Student: The target is methylmalonyl-CoA epimerase from Desulfosporosinus.

Target sequence: MDLQLKLDHLGIAVKNLDEAISVYLGLGLSCSQVETIPEQKVRTATLPLGDTNLELLEPMEDDSPVGKFLASRGGGIHHLALQVANIEEKLLELENSGLRLIDKIPRNGLGGSRVAFIHPQSTFNTLIELVQRRGQV

Starting minibinder: MKEIEYEDGVPLAFEVNEDIGLWVLRRNYKGENGEKRVSLAFWDDDGDVYEVIIPEEKEKEFLEKLKKMTKEEAKKFLEEKEN

Backbone model:
């Protein structure tokens, strides 16, 4: 069993990125990066918090993945990501314990990471991502 | 199922058909020859997952078809299209 879980990030869908950044700055967070990803029609803001990040997600248009999420959910946490040391071992462990998976094998993620999603039915309608980060050398 | 190279990006989930509770996790793909594709992993509250991988330009039509289906129709359609 891999017991070295930690929170990698929270993805938070917002209608207006500048307003949301202002609110979170007022809460005492900082903003390290604002980025536009045109292929995904999303603007993002990274707000470091301890050893994790909040990642705010603003749709560039209503007809986009984040825009569609907002239309049905109104906003809020899109997903949370748990950092794992060995994603293959974790996936096998979870499946053997009876959890349903969206991804049975890892997929490529940002920055050379490896990722897999757990089916929300198993986690009380919370979309959870597992992330294995590349080691630093 | 063939191994497929995924493009670095943010996987994004949204509801495709509210009437039947159908959701999708969308990922940008890049094929081995650099062609743009998308991976669409569909789920509902039954715990089943159906993944299809299609050319990016076909995504909109694919999703629009699912918006109009009943639950039984969607499952049959996705089972037929699953990689």
């Amino acid at each position: 069993m891999d017991l070295q879980l930690k929170l990698d990030h929270l993805g938070i869908a917002v209608k207006n990125l500048d307003e949301a950044i202002s609110v979170y700055l007022g809460l005492g967070l900082s903003c390290s990066q604002v980025e536009t990803i045109p292929e995904q029609k999303v603007r993002t803001a990274t707000l470091p918090l301890g050893d994790t990040n909040l990642e705010l997600l603003e749709p560039m248009e209503d007809d986009s993945p984040v825009g569609k999420f907002l239309a049905s959910r109104g906003g809020g946490i899109h997903h949370l990501a748990l950092q794992v040391a060995n994603i293959e071992e974790k996936l096998l462990e979870l499946e053997n314990s009876g959890l349903r998976l969206i991804d049975k094998i890892p997929r490529n993620g940002l920055g050379g990471s490896r990722v897999a999603f757990i089916h929300p039915q198993s986690t009380f309608n919370t979309l959870i991502e597992l992330v294995q980060r590349r080691g630093q050398v | 199922m063939k191994e497929i190279e995924y493009e670095d990006g943010v996987p994004l989930a949204f509801e495709v058909n509210e009437d039947i509770g159908l959701w999708v996790l969308r990922r940008n793909y890049k094929g081995e020859n650099g062609e743009k594709r998308v991976s669409l992993a569909f789920w509902d509250d039954d715990g089943d997952v159906y993944e299809v991988i299609i050319p990016e330009e076909k995504e909109k039509e694919f999703l629009e078809k699912l918006k109009k289906m009943t639950k039984e129709e969607a499952k049959k359609f996705l089972e037929e299209k699953e990689n």

Tutor: All structures and binding outcomes here are computed predictions, untested by experiment.

Student: The binder's Asn28 grazes the target's Glu39 and Gln40. Is it a worse binder after N28Q?

Tutor: No, it is predicted to bind better, and this candidate becomes the incumbent. Gln28 grazes the same residues, so the contacts don't explain the gain.

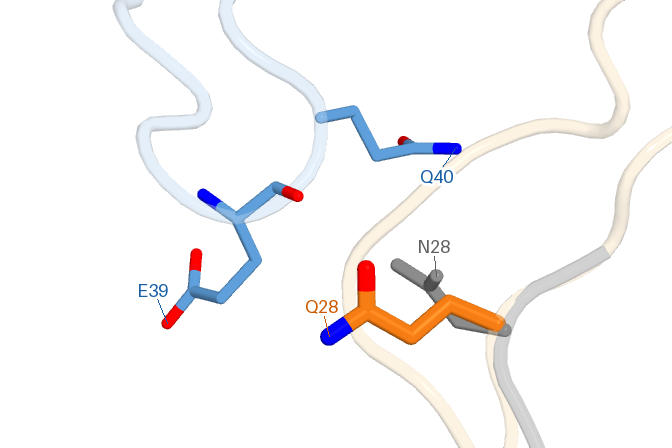
N28Q near target Glu39 and Gln40, with the old side chain gray, the new one orange and target residues blue. Here and below, any dashes link polar atoms that lie close in one sampled model; only those that persist from model to model count as bonds in the text.

Student: Ile4 brushes the target's Arg107 and Asn108. Does I4K disrupt association?

Tutor: No, predicted association improves, so I4K joins N28Q in the incumbent. Lys4 only skims Asn108, but binder Glu15 gains a hydrogen bond to target Ser72, and binder Glu7 meets target Gly109. The benefit may be indirect.

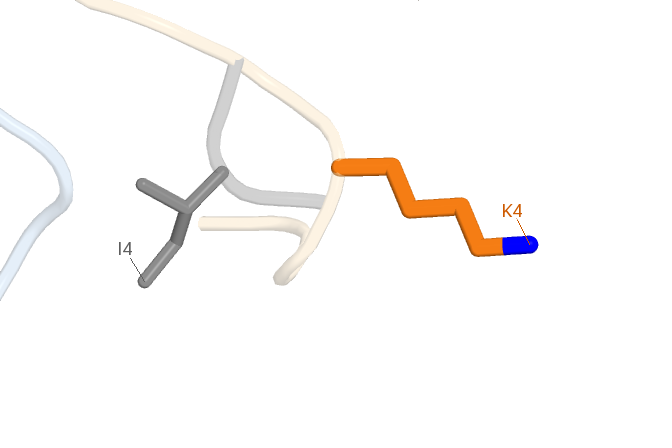
I4K, with the old binder laid onto the new pose and no target residue close enough to draw.

Student: Tyr6 rests against target Asn108, Val10 has a backbone hydrogen bond to target Gln40, and Glu51 forms a salt bridge with target Arg107. Any benefit from Y6P, V10E and E51Q together?

Tutor: None. They are a predicted liability, so the incumbent stays. Pro6 leaves Asn108, and Gln51 trades the salt bridge for a hydrogen bond to target Ile102's backbone. Glu10 bonds to target His9 and His79 but approaches the like-charged Glu129. Any of these could contribute.

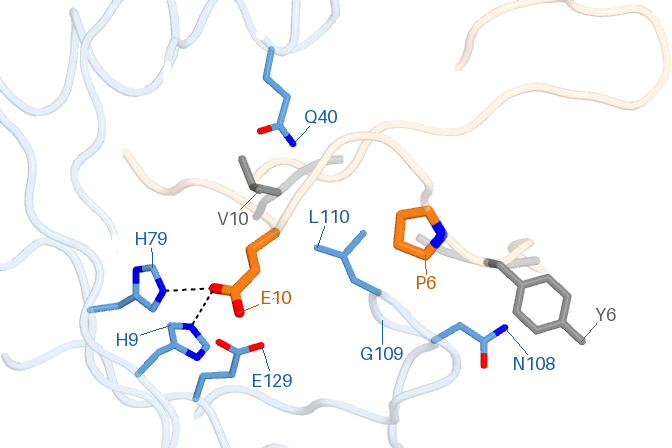
V10E and Y6P among target His9, Gln40, His79, Asn108 and Glu129.

Student: Ala13 makes a backbone hydrogen bond to target His78. Does A13G gain or lose affinity?

Tutor: It loses predicted affinity. The bond survives, but flexible glycine may make the binder's first strand less steady.

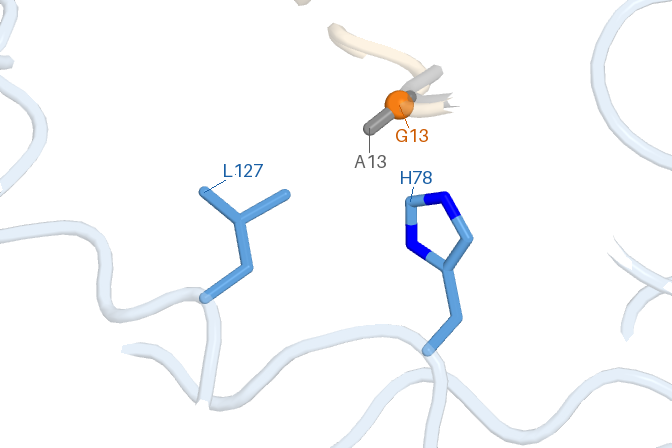
A13G beside target His78 and Leu127.

Student: Arg26 lightly contacts target Gln40 and Pro65. Is R26L a worse binder than the incumbent?

Tutor: Yes, it is predicted to bind far worse. Leu26 only brushes Pro65, and binder Glu5 and Tyr6 lose their hold on target Asn108. Arginine may support the pose indirectly, since its own faint contacts don't explain so large a drop.

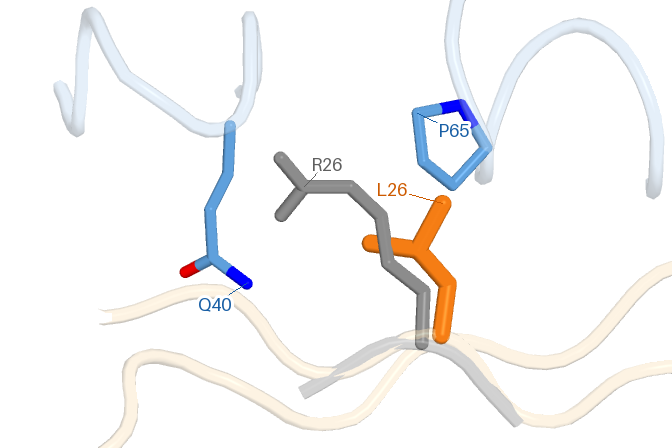
R26L near target Gln40 and Pro65.

Student: Leu25 nestles against target Ile102 and Phe117. Does L25E disrupt association?

Tutor: Yes, severely, according to the prediction. No reliable bound arrangement emerges, probably because burying a charge against this hydrophobic patch is costly.

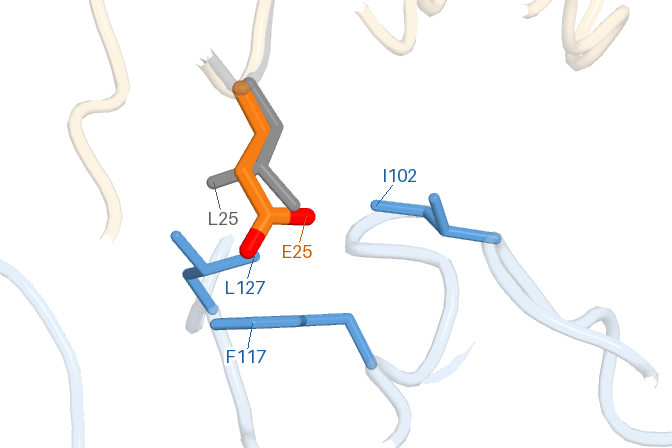
L25E laid onto the incumbent's pose, with target Ile102, Phe117 and Leu127.

Student: Phe14 lies against Pro65, Lys68 and Phe69 on a target helix. Any benefit from F14E?

Tutor: None; it is a major predicted liability. The binder cannot be placed with confidence. Glutamate presumably can't replace the ring's nonpolar surface, even with Lys68 nearby.

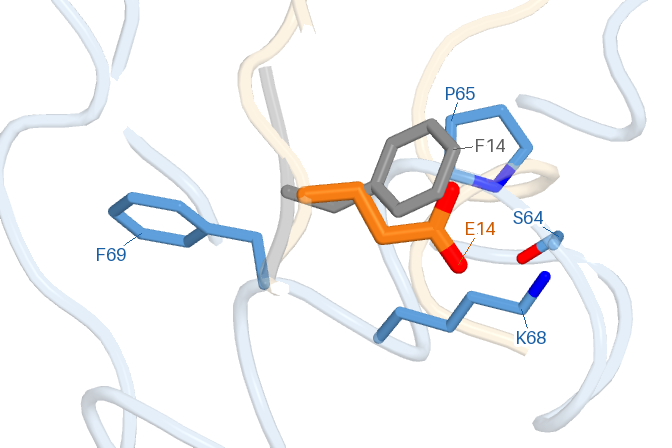
F14E laid onto the incumbent's pose, with target Pro65, Lys68 and Phe69.

Student: Tell me whether F14M, replacing that same ring on the helix, gains or loses affinity.

Tutor: It loses a great deal of predicted affinity. Met14 reaches target Pro65 and Lys68 but not Phe69, suggesting that the site needs an aromatic ring's shape as well as its hydrophobicity.

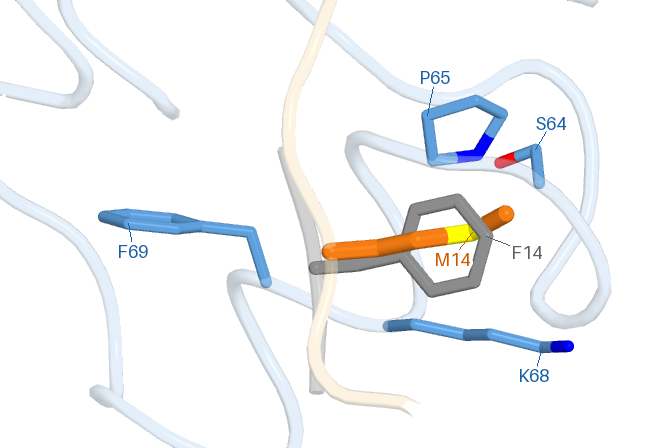
F14M beside target Pro65, Lys68 and Phe69.

Student: Gly47 makes backbone hydrogen bonds to target Arg100 and His119. Is binding worse after G47Y?

Tutor: Yes, modelled binding is worse. Tyr47 leans on target Arg100 and Gln121 but loses the His119 bond. Glycine may allow a backbone fit that a bulky residue disturbs.

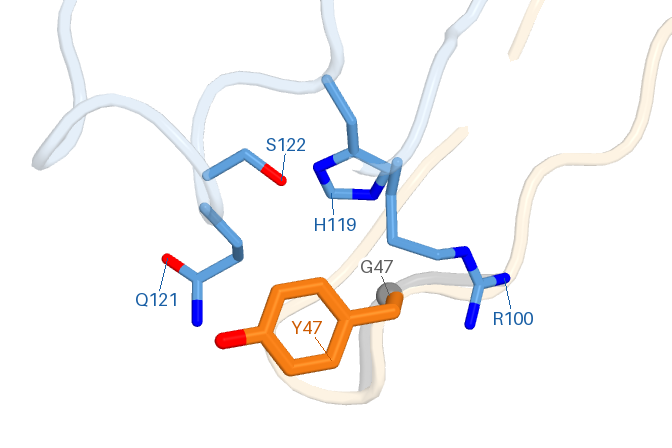
G47Y among target Arg100, His119 and Gln121.

Student: Leu12 fits against target Gln40, Pro65 and Val66. Does L12A disrupt association?

Tutor: Yes, predicted association is much weaker. Of those partners, Ala12 keeps only Pro65, so a methyl group is probably too small to fill the space.

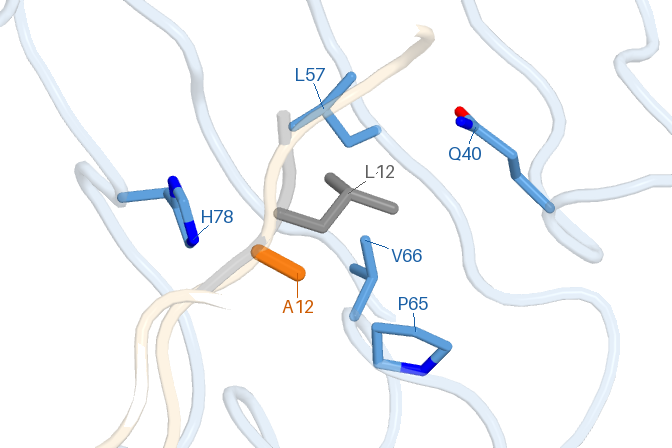
L12A near target Gln40, Pro65 and Val66.

Student: Ser39 just reaches target Arg107. Any benefit from S39G?

Tutor: None; it is expected to hurt. Gly39 has no lasting target contact, and glycine may loosen the binder's third strand.

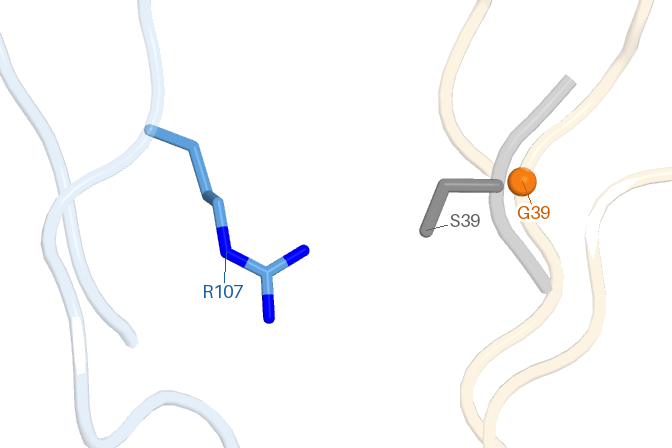
S39G beside target Arg107.

Student: Glu5 has a backbone hydrogen bond to target Asn108. Does E5T gain or lose affinity?

Tutor: Its computed affinity falls. Thr5 loses that bond and holds nothing else on the target, perhaps because its branched side chain shifts the loop.

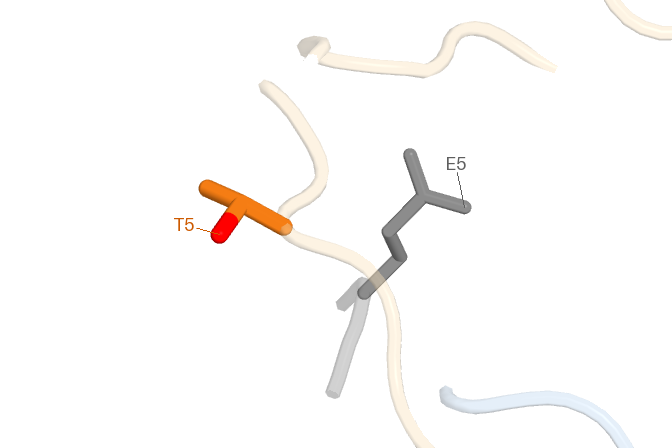
E5T, with no target residue close enough to draw.

Student: Gly9 skims target Gln40 and Leu110, Leu12 contacts target Gln40, Pro65 and Val66, and Glu15 hydrogen-bonds to target Ser72. Is a candidate with G9L, L12I and E15Y a worse binder?

Tutor: Yes, it is predicted to bind worse. Leu9 reaches target Ile37, Ile12 exchanges Gln40 for target His78, and Tyr15 touches Ser72 without the hydrogen bond. The new packing apparently doesn't offset the losses, but no single substitution can be blamed.

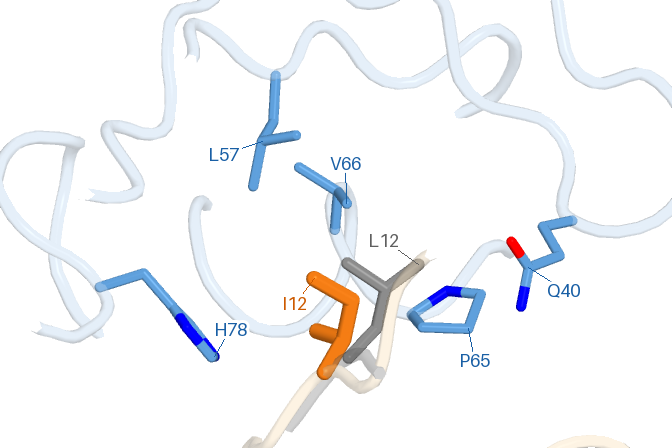
L12I among target Gln40, Pro65, Val66 and His78.

Student: Trp43 covers target Ile102, His119 and Pro120. Does W43A disrupt association?

Tutor: Yes, modelled association suffers greatly. No dependable pose is found, likely because alanine leaves that broad patch uncovered.

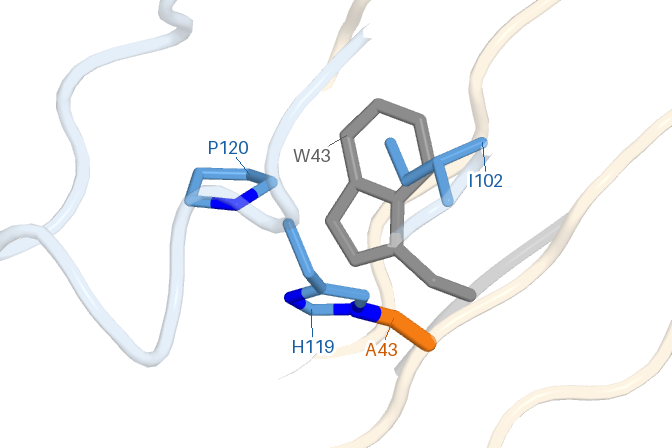
W43A with target Ile102, His119 and Pro120.

Student: Phe14's ring meets target Pro65, Lys68 and Phe69. Any benefit from F14Y?

Tutor: None. It is a predicted liability, though milder than glutamate or methionine there. Tyr14 retains those contacts, which supports the value of a ring, but its hydroxyl may be awkward to accommodate.

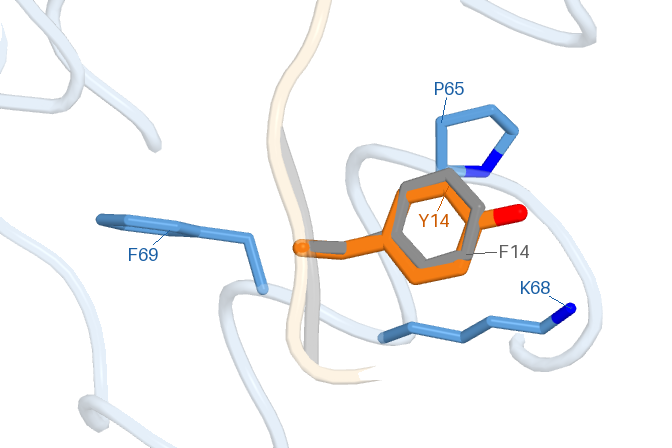
F14Y against target Pro65, Lys68 and Phe69.

Student: Tyr6, Val10 and Pro11 contact the target's Asn108, Gln40 and Phe117, respectively. Does combining Y6N, V10S and P11R gain or lose affinity?

Tutor: Predicted affinity drops sharply, and the binder's placement becomes uncertain. A long, charged Arg11 beside Phe117 is a plausible cause, though its effect isn't isolated.

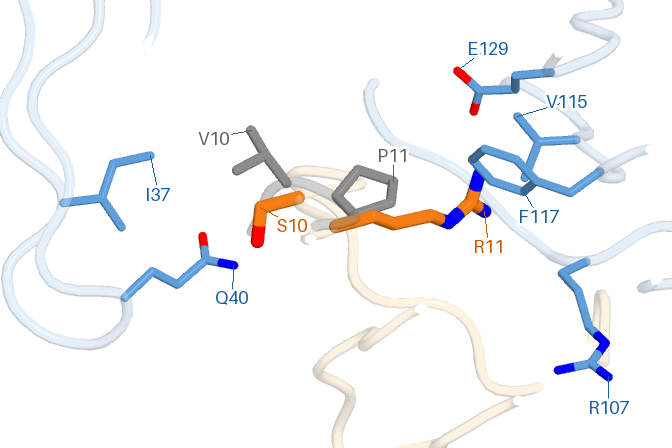
P11R and V10S laid onto the incumbent's pose, with target Ile37, Gln40, Arg107 and Phe117.

Student: Leu12 and Phe14 sit against the target helix around Pro65, while Gly47 bonds to target Arg100 and His119. Is binding worse after L12H, F14Y and G47W?

Tutor: Yes, far worse in the prediction, with no trustworthy pose. F14Y is unfavorable alone, and a more polar His12 and bulky Trp47 may compound the damage.

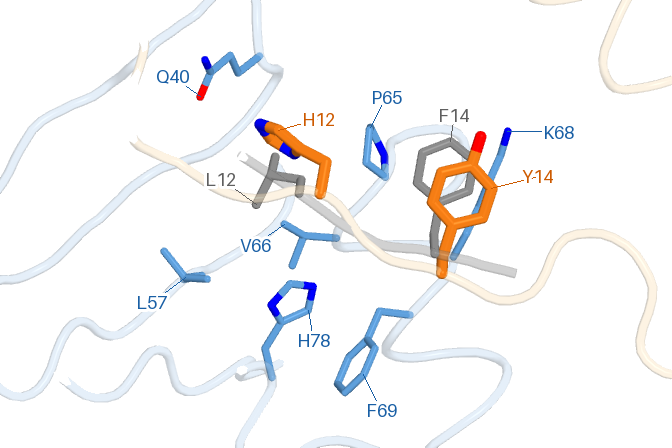
L12H and F14Y with target Gln40, Pro65, Val66, Lys68 and Phe69.

Student: Tyr6 rests on target Asn108, Pro11 on target Phe117, and Trp43 on target Ile102, His119 and Pro120. Do Y6Q, P11A and W43F disrupt association?

Tutor: No, they are predicted to promote it, and this candidate becomes the incumbent. Gln6 hydrogen-bonds to Asn108, Ala11 still meets Phe117, and Phe43 keeps tryptophan's partners, suggesting that a smaller ring suffices. Elsewhere, binder Val10 and Leu12 gain contact with target Leu110 and Val42, respectively, and binder Arg26 bonds to target Glu39's backbone. The credit can't be divided among the substitutions.

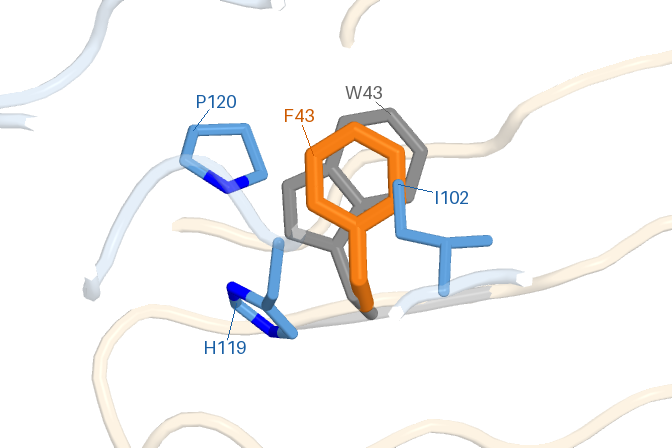
W43F against target Ile102, His119 and Pro120.

Student: Which design is best overall?

Tutor: This one, carrying I4K, Y6Q, P11A, N28Q and W43F. It is predicted to bind far better than the starting design, with a confidently modelled interface.

Its sequence: MKEKEQEDGVALAFEVNEDIGLWVLRRQYKGENGEKRVSLAFFDDDGDVYEVIIPEEKEKEFLEKLKKMTKEEAKKFLEEKEN

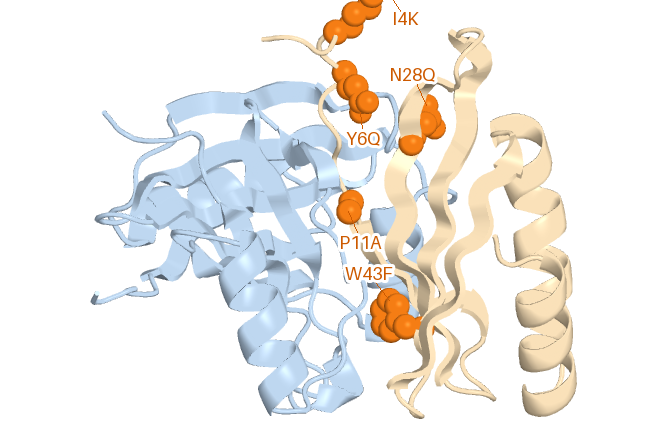
The final complex, with the target pale blue, the binder pale orange and side chains that differ from the start as orange spheres.

Student: What does this target want from a binder?

Tutor: The predictions favor well-fitted nonpolar side chains on the binder's strands. Leu12 and Phe14 cover the target helix from Pro65 to Phe69, with phenylalanine preferred even to tyrosine. Leu25 meets target Ile102 and Phe117, and an aromatic ring at binder position 43 covers target Ile102, His119 and Pro120.

Around that core, they favor keeping the binder's Ala13 and Gly47, which make backbone hydrogen bonds, along with Glu5, Arg26 and Ser39. Lys4 and Gln28 help for less obvious reasons. The best design also has a hydrogen-bonding Gln6, a small Ala11, and salt bridges from binder Arg27 and Glu51 to target Asp103 and Arg107, respectively, though none of these is tested alone.

They disfavor putting charge on the hydrophobic patches, trimming core side chains to alanine, introducing glycine at binder positions 13 or 39, and adding bulk at binder position 47.